# A nanobody against a helical face of a Catenulispora protein

A histidine stood out among the acidic side chains and leucines at this largely helical site on the peptide chain release factor domain-containing protein from Catenulispora.

Target sequence: MGVGDWAGKLRRSADRLLSRFEDPLEQFELARRRQLDLLADLEHRLLLVRPGSEEEANLLKAKSDLEGRIAEFQGIIARLKVAESAGAADSAADRLEEEMRRLQDDAKRWG

Starting nanobody sequence: EVQLVESGGGVVQPGGSLRLSCAASGFTSGSTISYWYRQAAGIERELIASITSSGSLGYADSVKGRFTISRDNSENTMYLQMNSLRAEDTGLYYCVKDVYTLRGGSLPDSTSHWGQGTLVTVSS

A model of the two together, with the target as the first chain:
């Protein structure tokens, strides 16, 4: 696969995302910023809770879950760069929408 | 590079007030936890107050009700309003910032930055 073919496939994925979002690049950047804001808030709460407490355990679990979601998002971007179909773009869009909802809920609970 | 510069320290009588400022420069956009620490002579540094990018707050019991942490809308400057000062508040006050970022496709990382400190002396 040549460089031009890769760029063309990336453009098709971007065009599909534009059919789902007005500004998909900005939406992905917003999700990433909100993931980091949540991570900082979880670390801040961990600093303030009693070591060994049930609340500490719950916060550590929430932090581990968030770290997994952050890594998944990096994988979604990598897959879009190699994907040749609208299906990959639709899957990424679905995950972005789900992540934005989860981040909103998490901000209410942990923020 | 990244720098934190504290100001506003000085000599004040018991019961007086001071406002400390911490100007940040060289930081890229990121999620942060910002802190004020103080250190009296011969004592380990003490966490006094903290604020996150989202606005979550923390205070040491010894300063609750007397000190207020805040920041400007740009998040470039953080403040500590210190009221009803006591001799026990004397010390070197440090501005500290932890910055959370994503390393190129890897797990999130954080780095800590410390200012040089501003001296507060509460004495008659």
């Amino acid at each position: 696969m040549g460089v031009g073919d890769w760029a063309g496939k990336l453009r098709r994925s971007a065009d599909r995302l534009l059919s789902r979002f007005e500004d998909p690049l900005e939406q992905f950047e917003l999700a990433r910023r909100r993931q980091l804001d949540l991570l900082a808030d979880l670390e801040h709460r961990l600093l303030l809770v009693r070591p060994g407490s049930e609340e500490e355990a719950n916060l550590l679990k929430a932090k581990s879950d968030l770290e997994g979601r952050i890594a998944e998002f990096q994988g979604i971007i990598a897959r879009l760069k190699v994907a040749e179909s609208a299906g990959a773009a639709d899957s990424a869009a679905d995950r972005l929408e789900e992540e934005m909802r989860r981040l909103q809920d998490d901000a209410k609970r942990w923020g | 590079e990244v720098q934190l510069v504290e100001s506003g320290g000085g000599v004040v009588q018991p019961g007086g007030s001071l406002r400390l400022s911490c100007a940040a420069s060289g930081f890229t956009s990121g999620s942060t936890i910002s802190y004020w620490y103080r250190q009296a002579a011969g004592i380990e540094r003490e966490l006094i107050a903290s604020i996150t990018s989202s606005g979550s707050l923390g205070y040491a019991d010894s300063v609750k009700g007397r000190f207020t942490i805040s920041r400007d809308n740009s998040e470039n400057t953080m403040y500590l309003q210190m009221n009803s000062l006591r001799a026990e508040d004397t010390g070197l006050y440090y501005c500290v910032k932890d910055v959370y970022t994503l390393r190129g496709g890897s797990l999130p990382d954080s780095t800590s930055h410390w200012g040089q400190g501003t001296l507060v002396t509460v004495s008659s």

All structures and binding effects were computed rather than measured, and may be mistaken. Numbering is sequential along each chain, without an antibody scheme.

That histidine, target His44, formed a hydrogen bond with binder Ser50 and lay against binder Ile33 and Thr52. Nearby, binder hydroxyls bonded to target Asp37 and Asp41, while the CDR3 loop covered target Leu36, Leu39 and Ile70. Each design was compared with the template, the best sequence up to that point.

## Design 1

Relative to the template, the binder carrying Thr52 to Leu, Leu57 to Thr, Leu102 to Val and Asp109 to Ser showed a large loss of predicted affinity. Leucine lacked the hydroxyl through which Thr52, in CDR2, had bonded to target Asp41. That may have mattered, but no reliable complex emerged to show it.

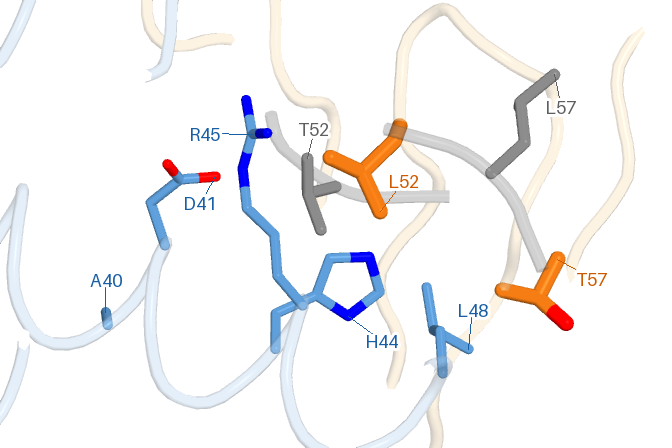
Thr52 to Leu and Leu57 to Thr near target Asp41, His44 and Leu48, with old side chains gray, new ones orange and target residues blue. These views use one predicted model apiece and draw its polar contacts as dashes; the text goes by what most predictions agree on, which may be fewer bonds.

## Design 2

Predicted affinity for the design combining Ser31 to Thr, Tyr35 to Phe, Thr52 to Arg and Leu102 to Tyr fell sharply. Ser31, in CDR1, had bonded to both the side chain and backbone of target Asp37. Arginine at 52 might have complemented target Asp41 in charge, but was perhaps too long. The new contacts could not be established.

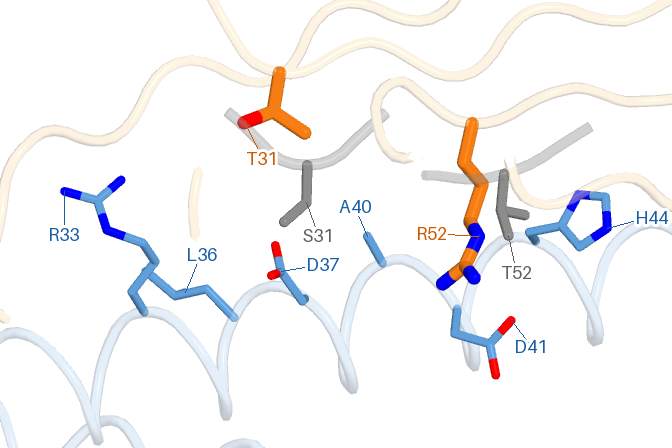
Thr52 to Arg and Ser31 to Thr beside target Asp37, Asp41 and His44.

## Design 3

With Ser31 to Met and Ser56 to Tyr applied, binding was expected to drop steeply. Methionine could not reproduce the serine hydroxyl's bonding to target Asp37, and tyrosine added bulk where Ser56 had grazed target Asp41, His44 and Gly111. Either could explain why the binder had no dependable placement.

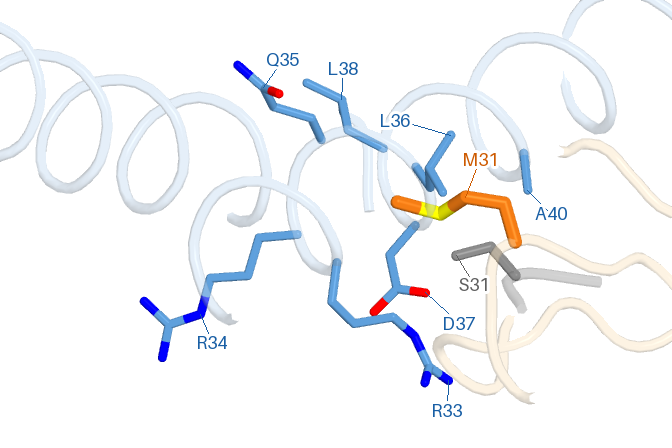
Ser31 to Met, laid onto the template's pose, near target Leu36 and Asp37.

## Design 4

Leu102 to Val left modelled binding about level with the template, which was retained. Leucine had rested against target Arg32, Leu36 and Ile70; the shorter valine met Leu36 and Gln74. Elsewhere, binder Leu47 lost contact with target Leu47. This CDR3 position apparently tolerated a smaller hydrophobic group by exchanging partners.

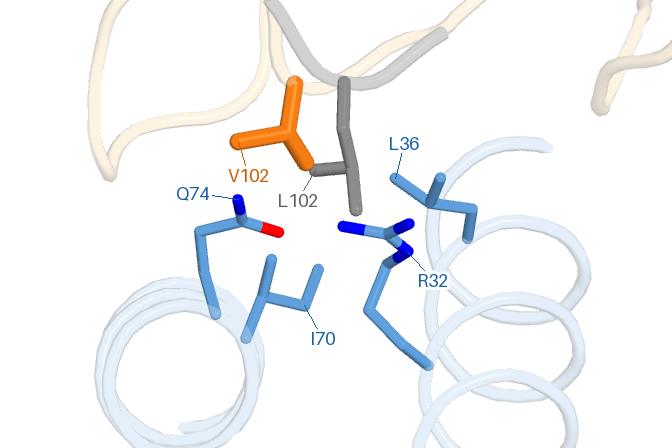
Leu102 to Val among target Arg32, Leu36, Ile70 and Gln74.

## Design 5

The changes were Ser31 to Arg and Thr52 to Lys, and the predicted outcome was a severe decline. Long cations replaced the short hydroxyl side chains that had engaged target Asp37 and Asp41, and no convincing arrangement resulted. Opposite charge seemed a poor substitute for close hydrogen-bond geometry.

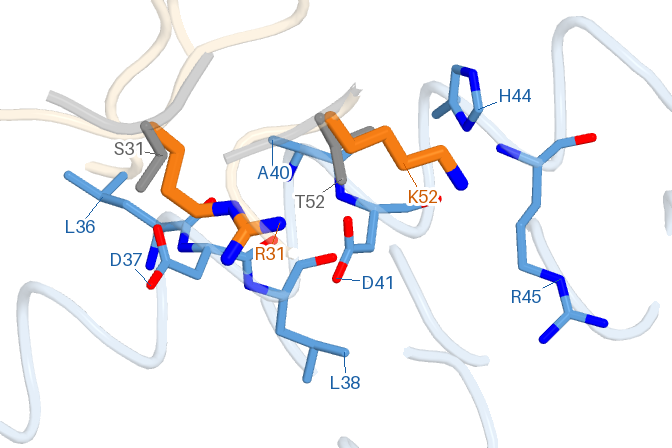
Ser31 to Arg and Thr52 to Lys, overlaid on the template's pose, near target Asp37 and Asp41.

## Design 6

Ile33 to Val with Ser50 to Thr was estimated to diminish binding greatly. Ile33 had lain across target Ala40, Glu43 and His44, and Ser50 had bonded to that histidine. Removing one carbon and adding another left the pose uncertain, suggesting a close fit around the ring.

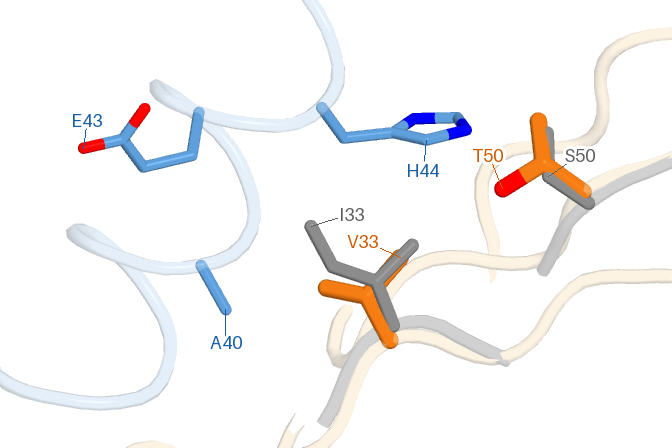
Ile33 to Val and Ser50 to Thr, superimposed on the template's pose, beside target Ala40, Glu43 and His44.

## Design 7

Against the template, the binder carrying Thr52 to Leu, Ser54 to Asn, Gly58 to Leu and Leu102 to Glu lost much of its predicted affinity. Both hydrogen-bond partners of target Asp41 were altered, and a charge replaced the leucine facing target Leu36 and Ile70. These effects could not be separated, and the modelled complex was unreliable.

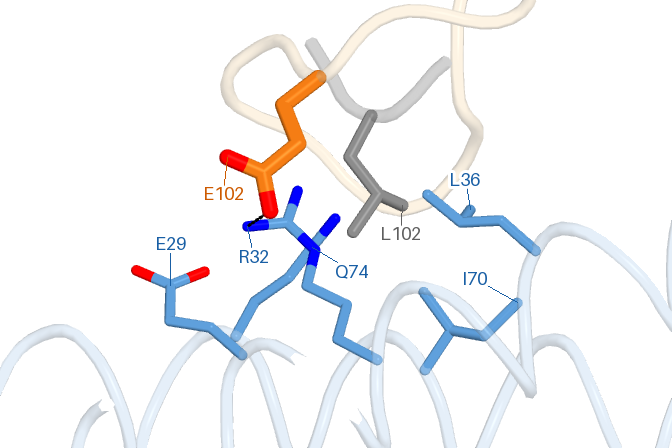
Leu102 to Glu near target Arg32, Leu36 and Ile70.

## Design 8

Computed affinity for the Pro108 to Phe design went far down, and its pose was unresolved. Proline had nestled against target Leu39 and Ile70. Although hydrophobic, phenylalanine may have been too large for that surface, or CDR3 may have needed proline's backbone restraint.

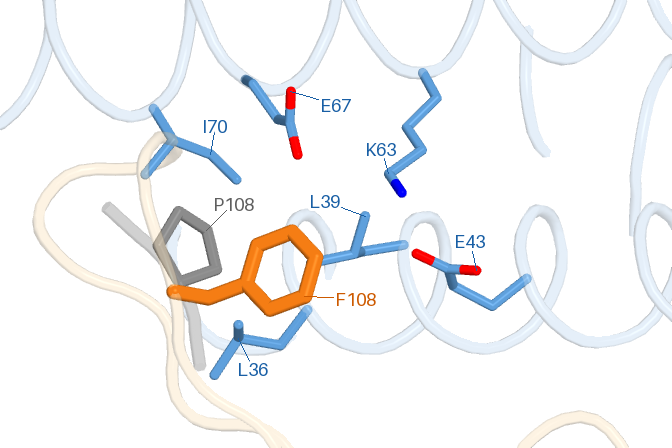
Pro108 to Phe, laid onto the template's pose, near target Leu39, Glu67 and Ile70.

## Design 9

With Ser56 to Asn and Asp109 to Ser applied, binding was predicted to rise. Where serine had only brushed the target, Asn56 formed hydrogen bonds with target Asp41 and the backbone of target Gly111. Binder position 109 made no persistent contact before or after. The amide's longer reach was the likelier explanation, although neither change was tested alone. Both entered the template.

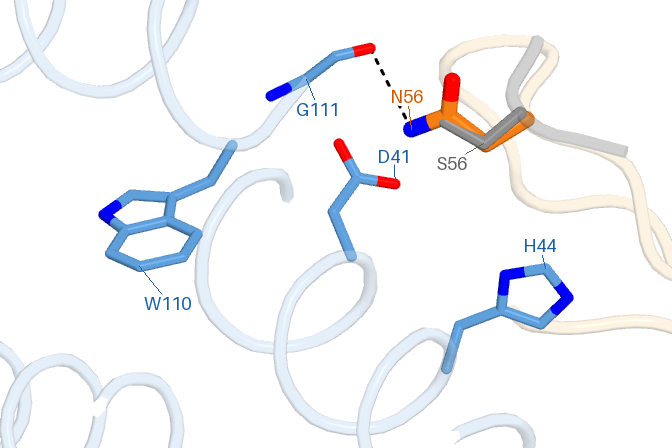
Ser56 to Asn beside target Asp41, His44 and Gly111.

## Design 10

Under Ser31 to Arg, Thr52 to Ala, Ser53 to Met and Tyr100 to Phe, modelled binding deteriorated badly. Every change removed a hydroxyl, including those bonded to target Asp37 and Asp41 from binder positions 31 and 52. Those losses offered a plausible cause, though no trustworthy structure was obtained.

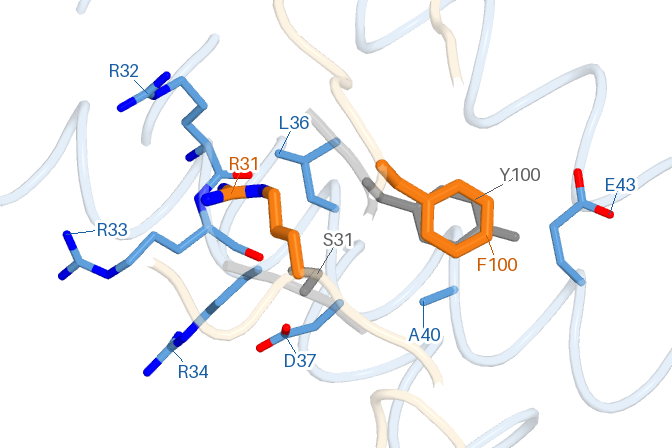
Tyr100 to Phe and Ser31 to Arg, overlaid on the template's pose, near target Leu36, Asp37, Ala40 and Glu43.

## Design 11

The binder received Thr32 to Ile and Ser54 to Asn, and the computed result was a large decline. Asn54 preserved the hydrogen bond to target Asp41 and also pressed against it, while position 32 gave up a faint contact with target Ala40. Farther away, binder Tyr100 lost its packing against target Leu39 and Ala40, so the larger side chains may have shifted how the binder sat.

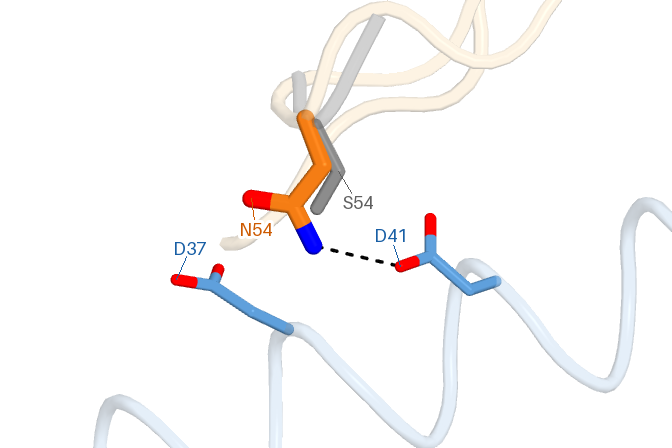
Ser54 to Asn beside target Asp37 and Asp41.

## Design 12

Tyr35 to Asp with Tyr100 to Asp was estimated to weaken binding severely, leaving no credible pose. Tyr35 had covered target Leu47, and Tyr100 had lain along the helix at target Ala40 and Glu43. Small carboxylates probably sacrificed that packing while bringing negative charge toward an acidic surface.

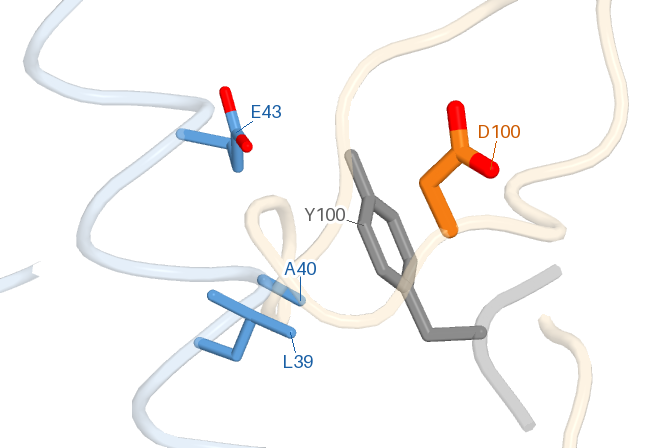
Tyr100 to Asp, superimposed on the template's pose, near target Leu39, Ala40 and Glu43.

## Design 13

Compared with the template, the binder carrying Gly58 to Asp showed far lower predicted affinity and could not be placed reliably. Glycine had only skimmed target His44 and Leu48. Such light contact did not explain the loss, although there may have been no room for a charged side chain.

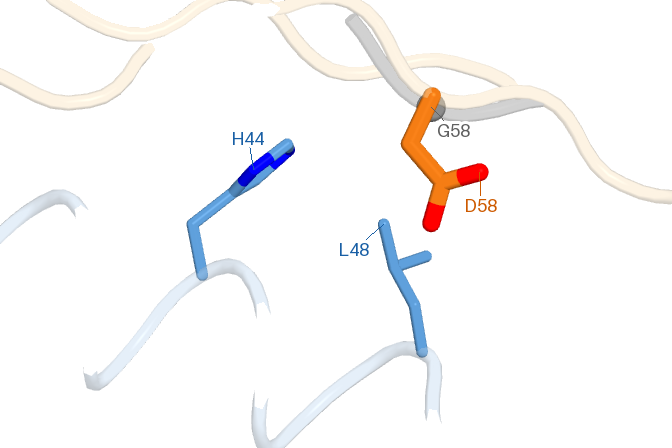
Gly58 to Asp, laid onto the template's pose, beside target His44 and Leu48.

## Design 14

Predicted affinity for the design with Ile33 to Val, Leu57 to Thr, Gly58 to Ala and Leu102 to Val dropped greatly, and its contacts were indeterminate. Val102 had been tolerated alone in the starting sequence, so suspicion fell on the other changes, all at positions bordering target His44.

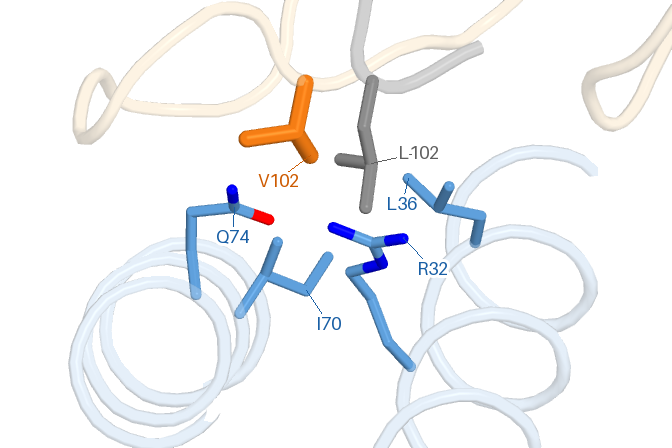
Leu102 to Val near target Arg32, Leu36, Ile70 and Gln74.

## Design 15

With Leu102 to Tyr applied alone, binding was expected to go up. In the template, leucine had touched target Arg32, Leu36 and Gln74. Tyrosine lay against Arg32, Leu36 and Ile70 and bonded to the Arg32 backbone. A broad ring with a polar tip apparently outweighed the loss of binder Ser31's bond to the target Asp37 backbone. This design became the template.

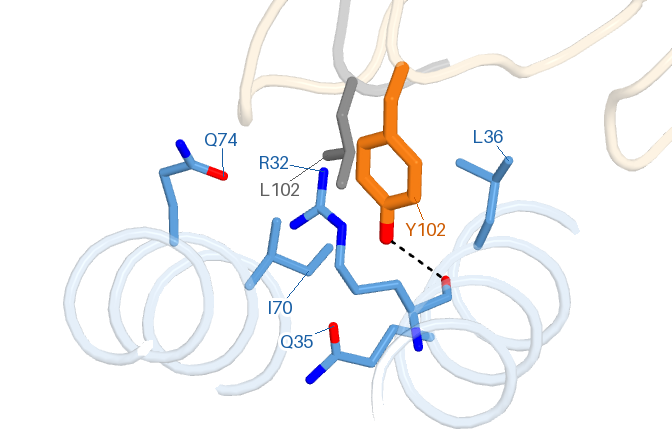
Leu102 to Tyr among target Arg32, Leu36 and Ile70.

## Design 16

With Gly30 to Ser, Asp98 to Thr, Tyr100 to Phe and Tyr102 to Val, modelled binding improved over the template, and all were kept. Phe100 stayed on target Ala40 and Glu43 while exchanging Leu36 for Leu39. Val102 met target Arg32, Ile70 and Gln74 but lacked tyrosine's hydrogen bond. Ser30 lost glycine's backbone bond to target Arg33, and position 98 had no lasting contact in either form.

Elsewhere, binder Ser31 regained its bond to the target Asp37 backbone, binder Ser53 bonded to the same aspartate, and binder Leu107 reached target Glu67. Binder Tyr35 and Pro108 released target Leu47 and Leu36, respectively. The gain may have reflected a general resettling, and no single change could be credited.

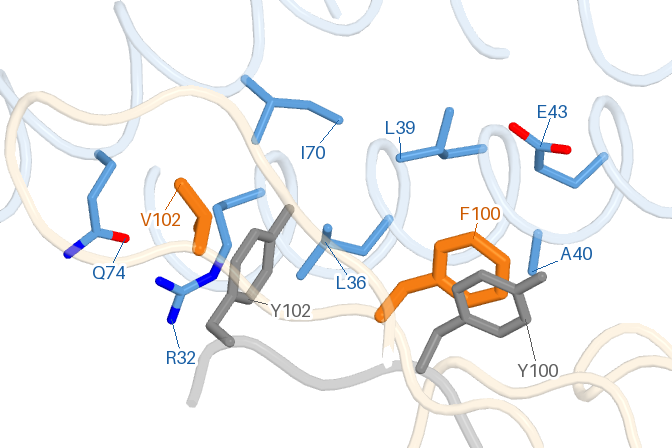
Tyr102 to Val and Tyr100 to Phe near target Arg32, Leu39, Ala40, Glu43 and Ile70.

## What the target favored

Design 16 ranked best, with predicted binding far above the start. It carried Gly30 to Ser, Ser56 to Asn, Asp98 to Thr, Tyr100 to Phe, Leu102 to Val and Asp109 to Ser.

Final sequence: EVQLVESGGGVVQPGGSLRLSCAASGFTSSSTISYWYRQAAGIERELIASITSSGNLGYADSVKGRFTISRDNSENTMYLQMNSLRAEDTGLYYCVKTVFTVRGGSLPSSTSHWGQGTLVTVSS

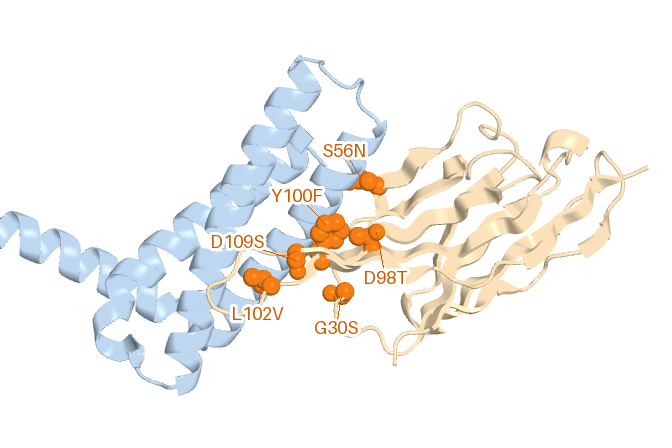
The final complex, with the target pale blue, the binder pale orange and side chains differing from the start as orange spheres.

The predictions favored compact, neutral hydrogen-bond donors opposite the aspartates: binder Ser31 and Ser53 for target Asp37, and binder Thr52, Ser54 and Asn56 for target Asp41. Around target His44, they favored retaining binder Ile33, Ser50 and Gly58. In CDR3, the preferred designs had an aromatic ring at 100 and proline at 108, while position 102 accepted leucine, valine or tyrosine, with tyrosine best as a single change.

The clearest changes to avoid were aspartate at binder position 58 and phenylalanine at 108. On the less direct evidence of combined changes, the predictions also disfavored long cations in place of the hydroxyl donors, acids in place of packing residues, and even small alterations of shape beside the histidine.